# Designing a nanobody against a helix-turn-helix regulator

The target is a helix-turn-helix transcriptional regulator from Enterobacterales.

Target sequence, possibly a single domain of the protein: MNTTFPLNDDFKPIPINGYLSKNDLCNFFRISRSTLNRWIRNGDIPGPEFIGRIEVGWKPEFLKVSRT

Starting nanobody, numbered sequentially rather than by an antibody scheme: QVQLVESGGGLVQAGGSLRLSCAASGRTSSIKEYGWFRQAPGKEREIVGAINWRVGVTYYADSVRGRVTISRDYAQNTVYLQMNSLKPEDTAVYYCAAARRGLLIGGPEPSDYDYWGQGTQVTVSS

Predicted complex (target, then binder):
């Protein structure tokens, strides 16, 4: 697939305890939860971080990527 | 098994441009992210930037932001590094690297990458 997804360049989520949610990533990448889950399952992007058994999400640095 | 072969290096005058290519072969469907690194004499290997294969987003180190562009050719399994406004400080061996996991922010550490090319020399004369 050669299609590049547009990024939501204006999206400025407020991280919770320093982490972004799946909803934040879906809004940033402009994709469905189903697509995001598939990317994680296939290893296309990193899965969420955990502290112990608690899923905390993604660090805000994930929003520093650019379009090609 | 994945093989990466860089090409396009050479001698260029300051202010010039150069495009490097990284051709991937073998089990390339396992690759999720490509990175470009460089190593100047007497310095540690450092990230230049990276591209996530599926998503198509890129990351660039601050030292090169605005002067380089990473792109991909899906059909050729090839990643490019376009370098503009080259400076003598850009002189280095440039390496293509590939990871079997998506890193998105370019994983700045060489240890994040599973496969490496042989490197191609870029020399920028003043």

All structures and binding effects here are computed predictions, not laboratory measurements.

1. In our computational screen, K32R+R54I+L104Q is predicted to weaken binding sharply. In the starting binder, Lys32 in CDR1 forms a salt bridge with the target's Asp44, and Arg54 in CDR2 rests against the same residue. Leu104 in CDR3 lies on the target's Ile45, Pro46 and Phe62. The mutant cannot be placed reliably, perhaps because it removes a positive charge near an acid and brings a polar amide to a greasy patch.

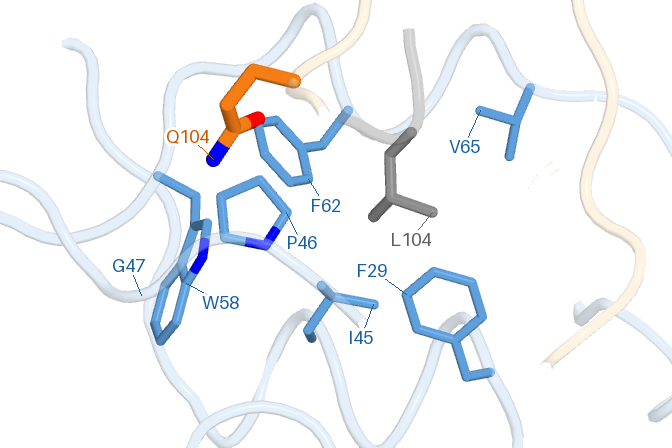
L104Q overlaid on the parent's pose near the target's Ile45, Pro46 and Phe62, with the old side chain gray, the new one orange and target residues blue. Here and below, any dashes link polar atoms that lie close in one sampled model; some don't hold up in repeat predictions, and the text doesn't count them.

2. V55I+T58I: a worse binder, by prediction. In CDR2, Val55 touches the target's Phe29 and Trp39, whereas the longer Ile55 meets Trp39 and Asp44. Ile58 keeps the backbone pairing with target Ser66 but loses threonine's additional hydrogen bond there and its contact with Thr68. The binder's Tyr74, Leu104 and Ile105 also shed contacts, suggesting a looser fit overall.

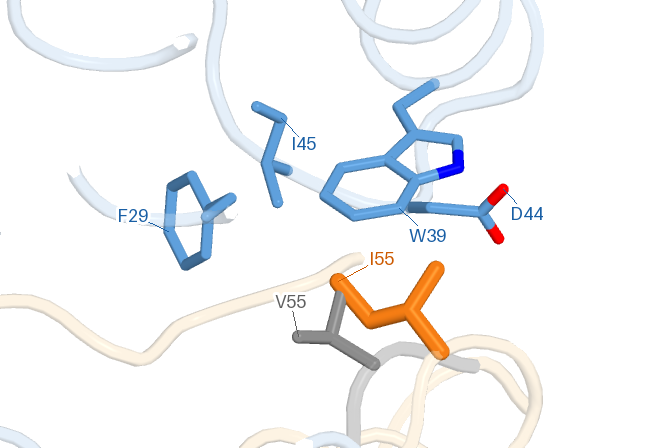
V55I beside the target's Phe29, Trp39, Asp44 and Ile45.

3. In terms of binding the target, V55Y+L104F+I105P presumably makes the binder far inferior to the parent. No dependable complex emerges. Val55 normally sits against the target's aromatic Phe29 and Trp39, where a tyrosine may be too bulky. CDR3 changes too, however, at Leu104 and at Ile105, which touches target Glu61, so the cause is uncertain.

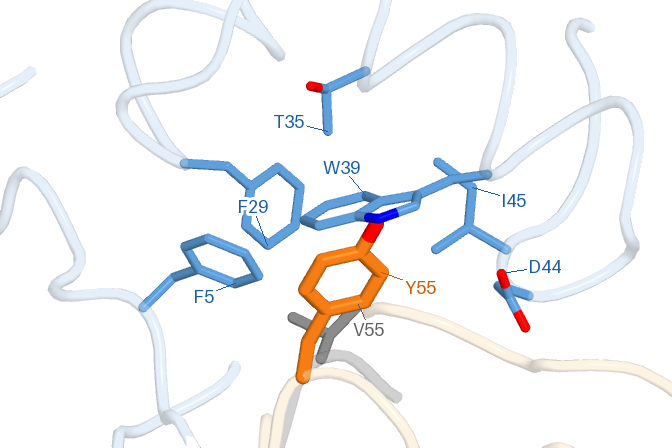
V55Y overlaid on the parent's pose near the target's Phe29, Trp39 and Ile45.

4. The predicted effect of G102D+L103A on binding is strongly detrimental. In the parent's CDR3, Gly102 makes a backbone hydrogen bond with target Gly43, while Leu103 only grazes Pro46 and Phe62. The mutant's position is unresolved. Such a close backbone approach may leave little room for a side chain, particularly an acidic one near the target's Asp44.

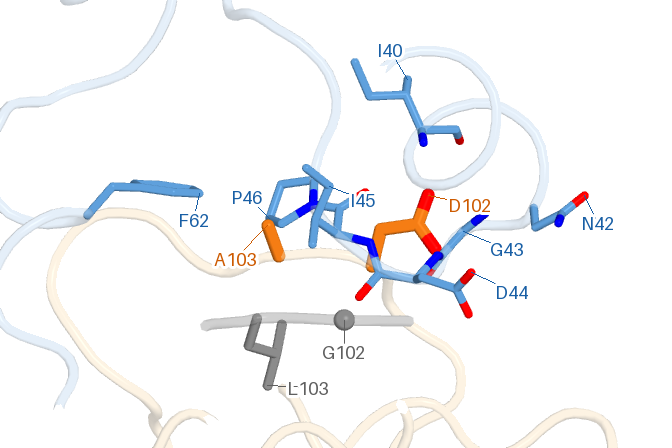
G102D+L103A overlaid on the parent's pose beside the target's Gly43, Asp44, Pro46 and Phe62.

5. Our screen predicts that R101K+G102Q+L103I greatly weakens binding, and again gives no trustworthy complex. The changes at binder positions 101 and 103 are conservative, and Arg101 only brushes target Gly43. That leaves the loss of Gly102 as the likeliest cause. Glutamine is neutral, so size or backbone flexibility may matter more here than charge.

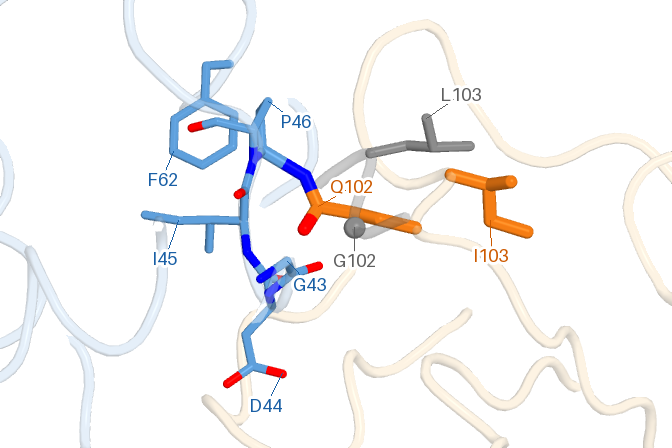
G102Q+L103I near the target's Gly43, Asp44, Pro46 and Phe62.

6. G56E+T58I+P108A: a better binder in the model, and the new parent. In CDR2, Glu56 reaches the target's Thr4 with a hydrogen bond, while its backbone bonds to Arg67 in place of Thr68. Ile58 gives up threonine's extra hydrogen bond but retains the Ser66 pairing and the Thr68 contact. Position 108 in CDR3 has no lasting contact before or after. The added reach to Thr4 may help, though no single mutation can be credited.

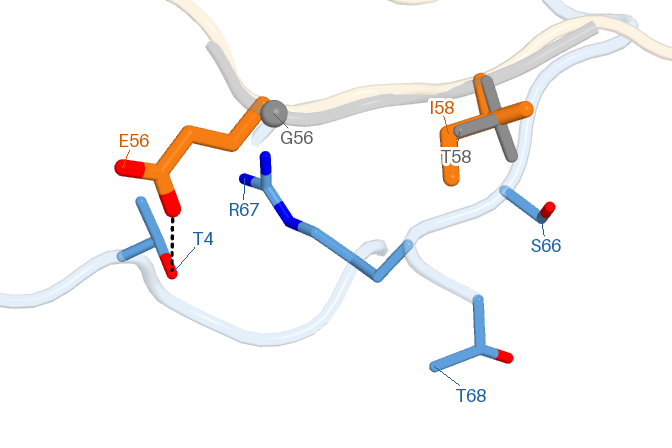
G56E+T58I with the target's Thr4, Ser66, Arg67 and Thr68.

7. For binding, V55I+L104F+I105P presumably leaves the binder on par with the parent, which stays. The binder's Ile55 trades target Phe29 for Asp44 while holding on to Trp39. Phe104 picks up Phe29 and lets go of Pro46, and Pro105 touches Glu61 and Phe62 just as isoleucine does. The binder's Glu56 loses its bond to Thr4. Hydrophobic contact seems to be redistributed with little net gain.

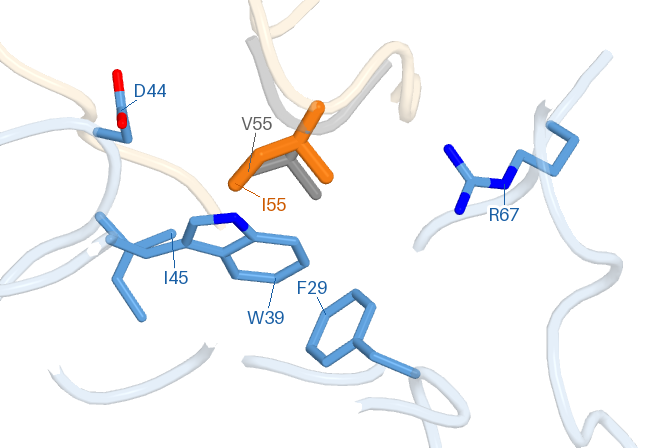
V55I among the target's Phe29, Trp39, Asp44 and Arg67.

8. The computed effect of L104F+I105P on binding is neutral, and the parent is unchanged. Phe104 again lies against the target's Phe29, Ile45 and Phe62, with Pro105 against Glu61 and Phe62. CDR2 gains contact with target Thr68, but Val55 loses Phe29. Comparison with design 7 suggests that V55I matters little in this setting. It also points to Tyr55 as the trouble in design 3, although that had a different parent.

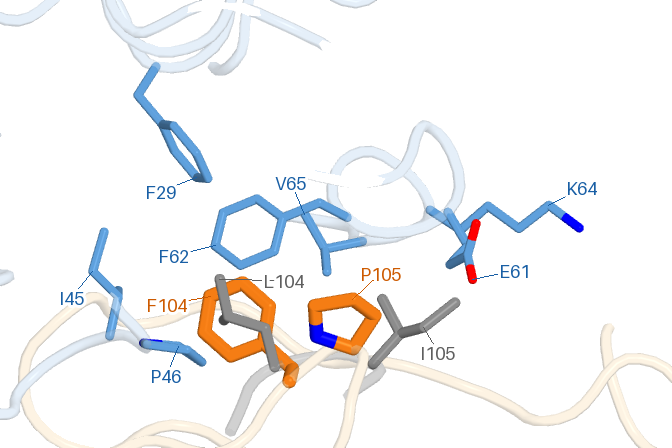
L104F+I105P beside the target's Phe29, Ile45, Glu61 and Phe62.

9. In the screen, N52S+Y59W+L104F is predicted to weaken binding substantially. In CDR2, Ser52 preserves asparagine's hydrogen bond to the backbone of target Asp44, but Trp59 only skims Lys64, which tyrosine rests against. Phe104 touches just Pro46, and the binder's Val55 and Val57 lose target Phe29 and Leu7. A new salt bridge from Arg54 to target Asp44 apparently cannot make up for the lost hydrophobic contact.

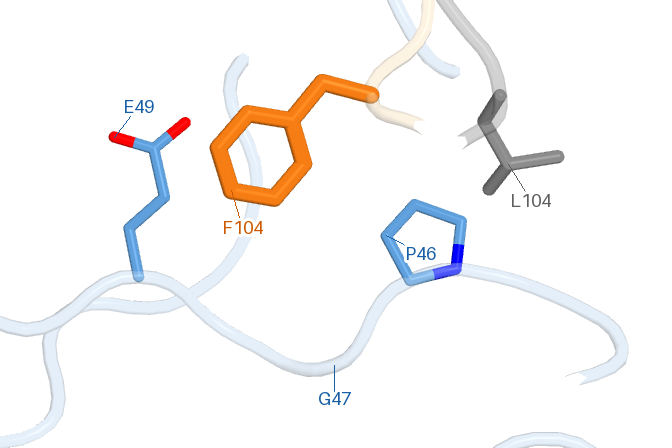
L104F near the target's Pro46, Gly47 and Glu49, with the parent overlaid on the mutant's pose.

10. N52G+Y59S: a much worse binder, computationally, with no credible placement on the target. Glycine has no side chain to replace the bond from Asn52 to the target's Asp44 backbone, and serine is probably too short to cover Lys64 as Tyr59 does. Either loss could unsettle CDR2.

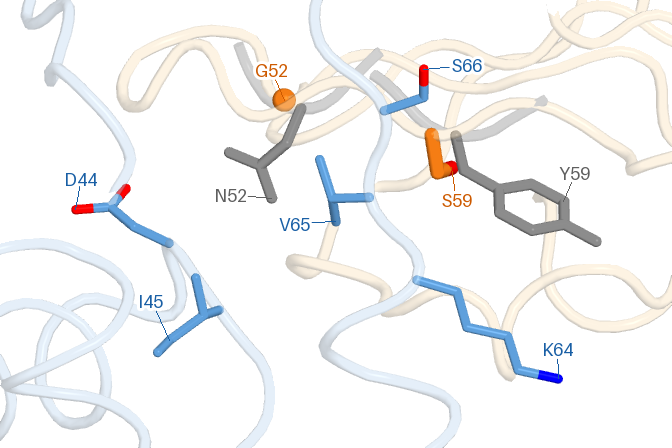
N52G+Y59S with the target's Asp44, Lys64 and Val65.

11. As a binding partner, the V57L+Y59R mutant is presumably far inferior to the parent. Its complex is too uncertain to read. The parent's Val57 nestles among the target's Leu7, Val65 and Arg67, a spot that leucine's different branching may fit poorly. Arg59 would also put a positive charge beside target Lys64.

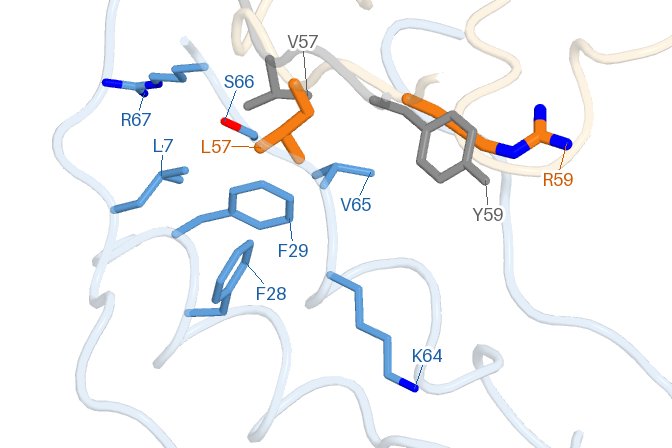
V57L+Y59R near the target's Leu7, Lys64, Val65 and Arg67.

12. The predicted effect of W53T+V55I+I105P on binding is favorable, and this design becomes the parent. Ile55 now covers the target's Phe29 and Trp39 and adds Ile45, while Pro105 keeps Phe62 but leaves Glu61. The binder's Ile51 and Glu56 engage target Thr68, as Glu56 releases Thr4 and Leu104 slips from Ile45. Neither tryptophan nor threonine at position 53 in CDR2 holds a steady contact. The smaller residue might let the loop settle better, but its contribution is not isolated.

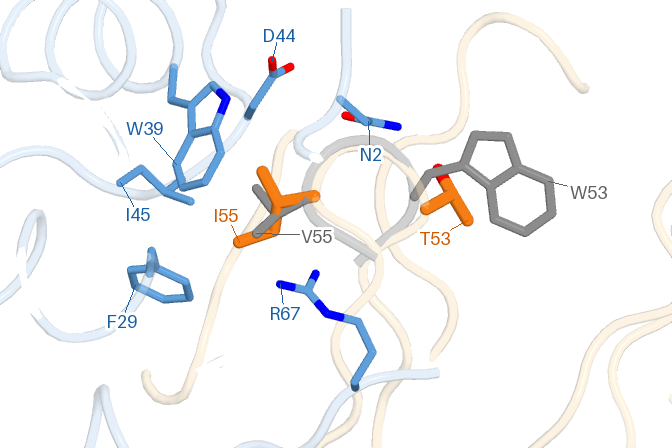
W53T+V55I with the target's Phe29, Trp39, Ile45 and Arg67.

13. Our screen predicts that E56G+L104F strengthens binding, so both mutations carry forward. The restored Gly56 makes backbone hydrogen bonds to the target's Arg67 and Thr68, where glutamate bonds only to Thr68. Leu104 has only glancing contacts in the parent, while Phe104 settles against target Lys59, Glu61 and Phe62. L104F brings no predicted gain in designs 7 and 8, so any benefit probably depends on the surrounding residues.

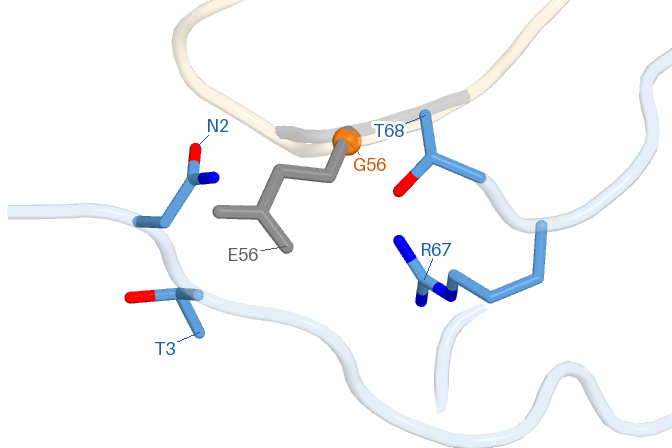
E56G near the target's Thr3, Arg67 and Thr68.

14. G56E+I58T+F104L: a worse binder, according to the model. Glu56 keeps its hold on target Thr68 but loses Arg67. Thr58 regains the extra hydrogen bond to Ser66 at the cost of touching Thr68, and Leu104 makes only light contact with Pro46, Phe62 and Val65. Since this undoes design 13 along with another change, it supports the Gly56 and Phe104 combination without settling the value of Ile58.

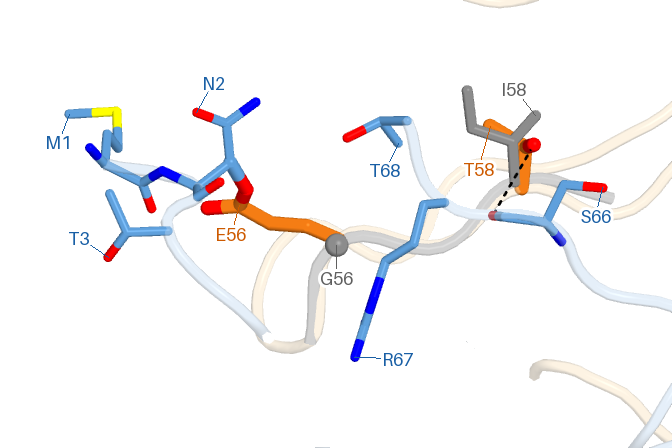
G56E+I58T beside the target's Ser66, Arg67 and Thr68.

15. In terms of binding, T53Q+G102P+F104W presumably leaves the binder far inferior to the parent. Trp104 spreads over the target's Phe29, Ile45, Pro46, Phe62 and Val65, and Pro102 lies along Gly43 to Pro46, while Gln53 finds no steady partner. However, proline has no backbone NH, and the hydrogen bond to Gly43 disappears. CDR2 also loses contacts with target Phe29 and Arg67. A broader CDR3 footprint may not pay when it disturbs these anchors.

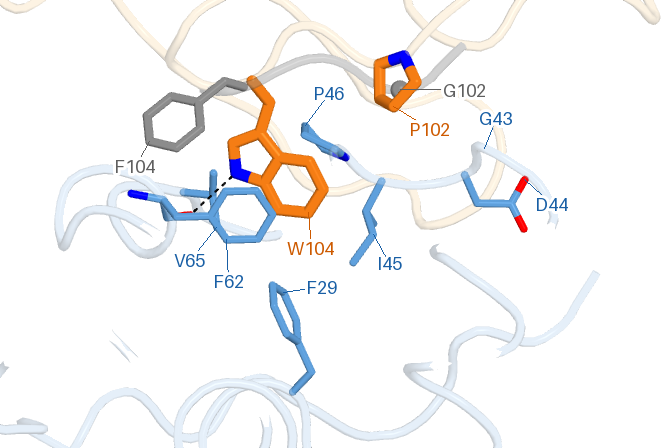
G102P+F104W among the target's Phe29, Gly43, Ile45, Pro46 and Phe62.

16. The modelled effect of R54M+P105R on binding is strongly detrimental. Met54 still touches target Asp44 but offers it no positive charge. Arg105 makes no stable contact, whereas proline sits on the target's Phe62 and Val65. The binder's Phe104 shifts from Lys59 and Glu61 to Phe29 and Pro46, and Lys32 loses a hydrogen bond to target Asn42. A long, charged side chain probably suits proline's nonpolar spot poorly.

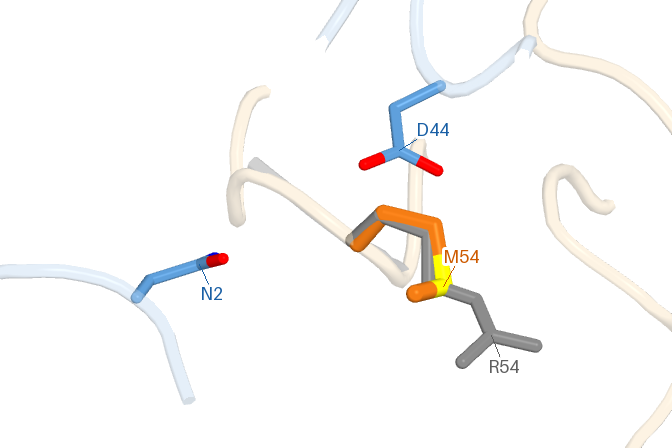
R54M with the target's Asn2 and Asp44.

17. In our screen, N52D+I55L is predicted to weaken binding severely, leaving no reliable pose. Aspartate lacks the amide NH2 with which Asn52 can donate a hydrogen bond, and it brings a negative charge toward target Asp44. Leucine may also fit less well than Ile55 against the target's Phe29, Trp39 and Ile45.

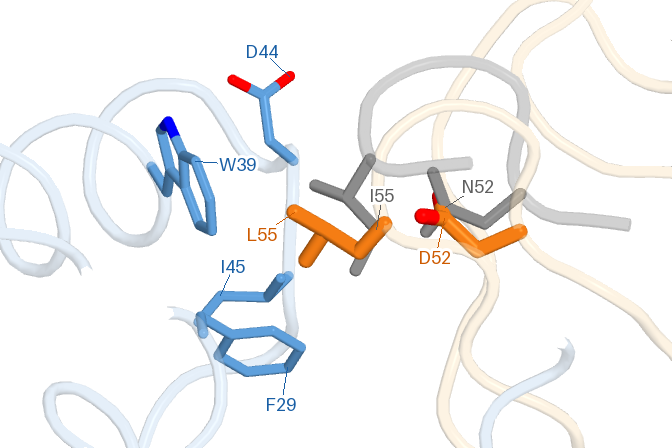
N52D+I55L near the target's Phe29, Trp39, Asp44 and Ile45.

18. G56I+Y59F: a worse binder by prediction. Ile56 retains the backbone bond to target Arg67 but loses those to Thr68, and the binder's Ile51 loses Thr68 as well. Phe59 grazes the target's Lys64 and Val65 much as tyrosine does. The likelier culprit is therefore the branched side chain at 56, which may keep the target's tail from lying close.

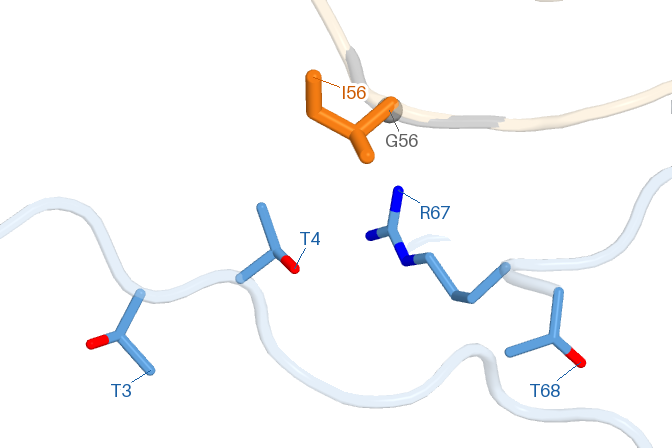
G56I beside the target's Thr4, Arg67 and Thr68.

Design 13 is the best overall, with a confidently modelled interface and far better predicted binding than the start. It carries W53T+V55I+T58I+L104F+I105P+P108A.

Final sequence: QVQLVESGGGLVQAGGSLRLSCAASGRTSSIKEYGWFRQAPGKEREIVGAINTRIGVIYYADSVRGRVTISRDYAQNTVYLQMNSLKPEDTAVYYCAAARRGLFPGGAEPSDYDYWGQGTQVTVSS

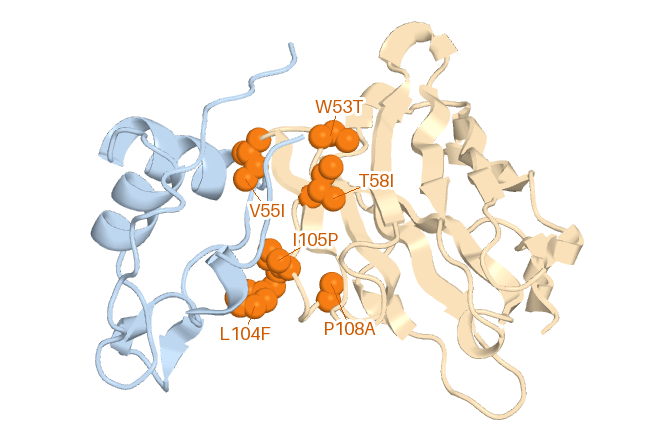
The final complex, with the target pale blue, the binder pale orange and side chains that differ from the start shown as orange spheres.

So what does this target want? Because the mutations come in groups, the answers for individual positions are inferences. Along the target's tail, from Val65 to Thr68, the predictions favor close backbone contact with CDR2: glycine at binder position 56, valine at 57, and isoleucine at 58 paired with Ser66. Glutamate at 56 is workable in some settings, while isoleucine looks less suitable. Nearby, the binder's framework Asp62 forms a salt bridge with target Lys64.

Around the target's Gly43 and Asp44, the predictions favor keeping the binder's Lys32 for its salt bridge, Asn52 as a hydrogen bond donor, Arg54 alongside, and Gly102 for a close backbone approach. Every design that replaces one of these is predicted to bind far worse, and added acids look especially unpromising.

On the hydrophobic surface, the predictions favor a compact, branched residue such as isoleucine at binder position 55, against the target's Phe29, Trp39 and Ile45. Phenylalanine at 104 and proline at 105 suit the area around target Phe62. They argue against tyrosine at 55, polar or charged residues at 104 and 105, replacing Tyr59, and extra bulk that comes at the expense of the backbone hydrogen bonds.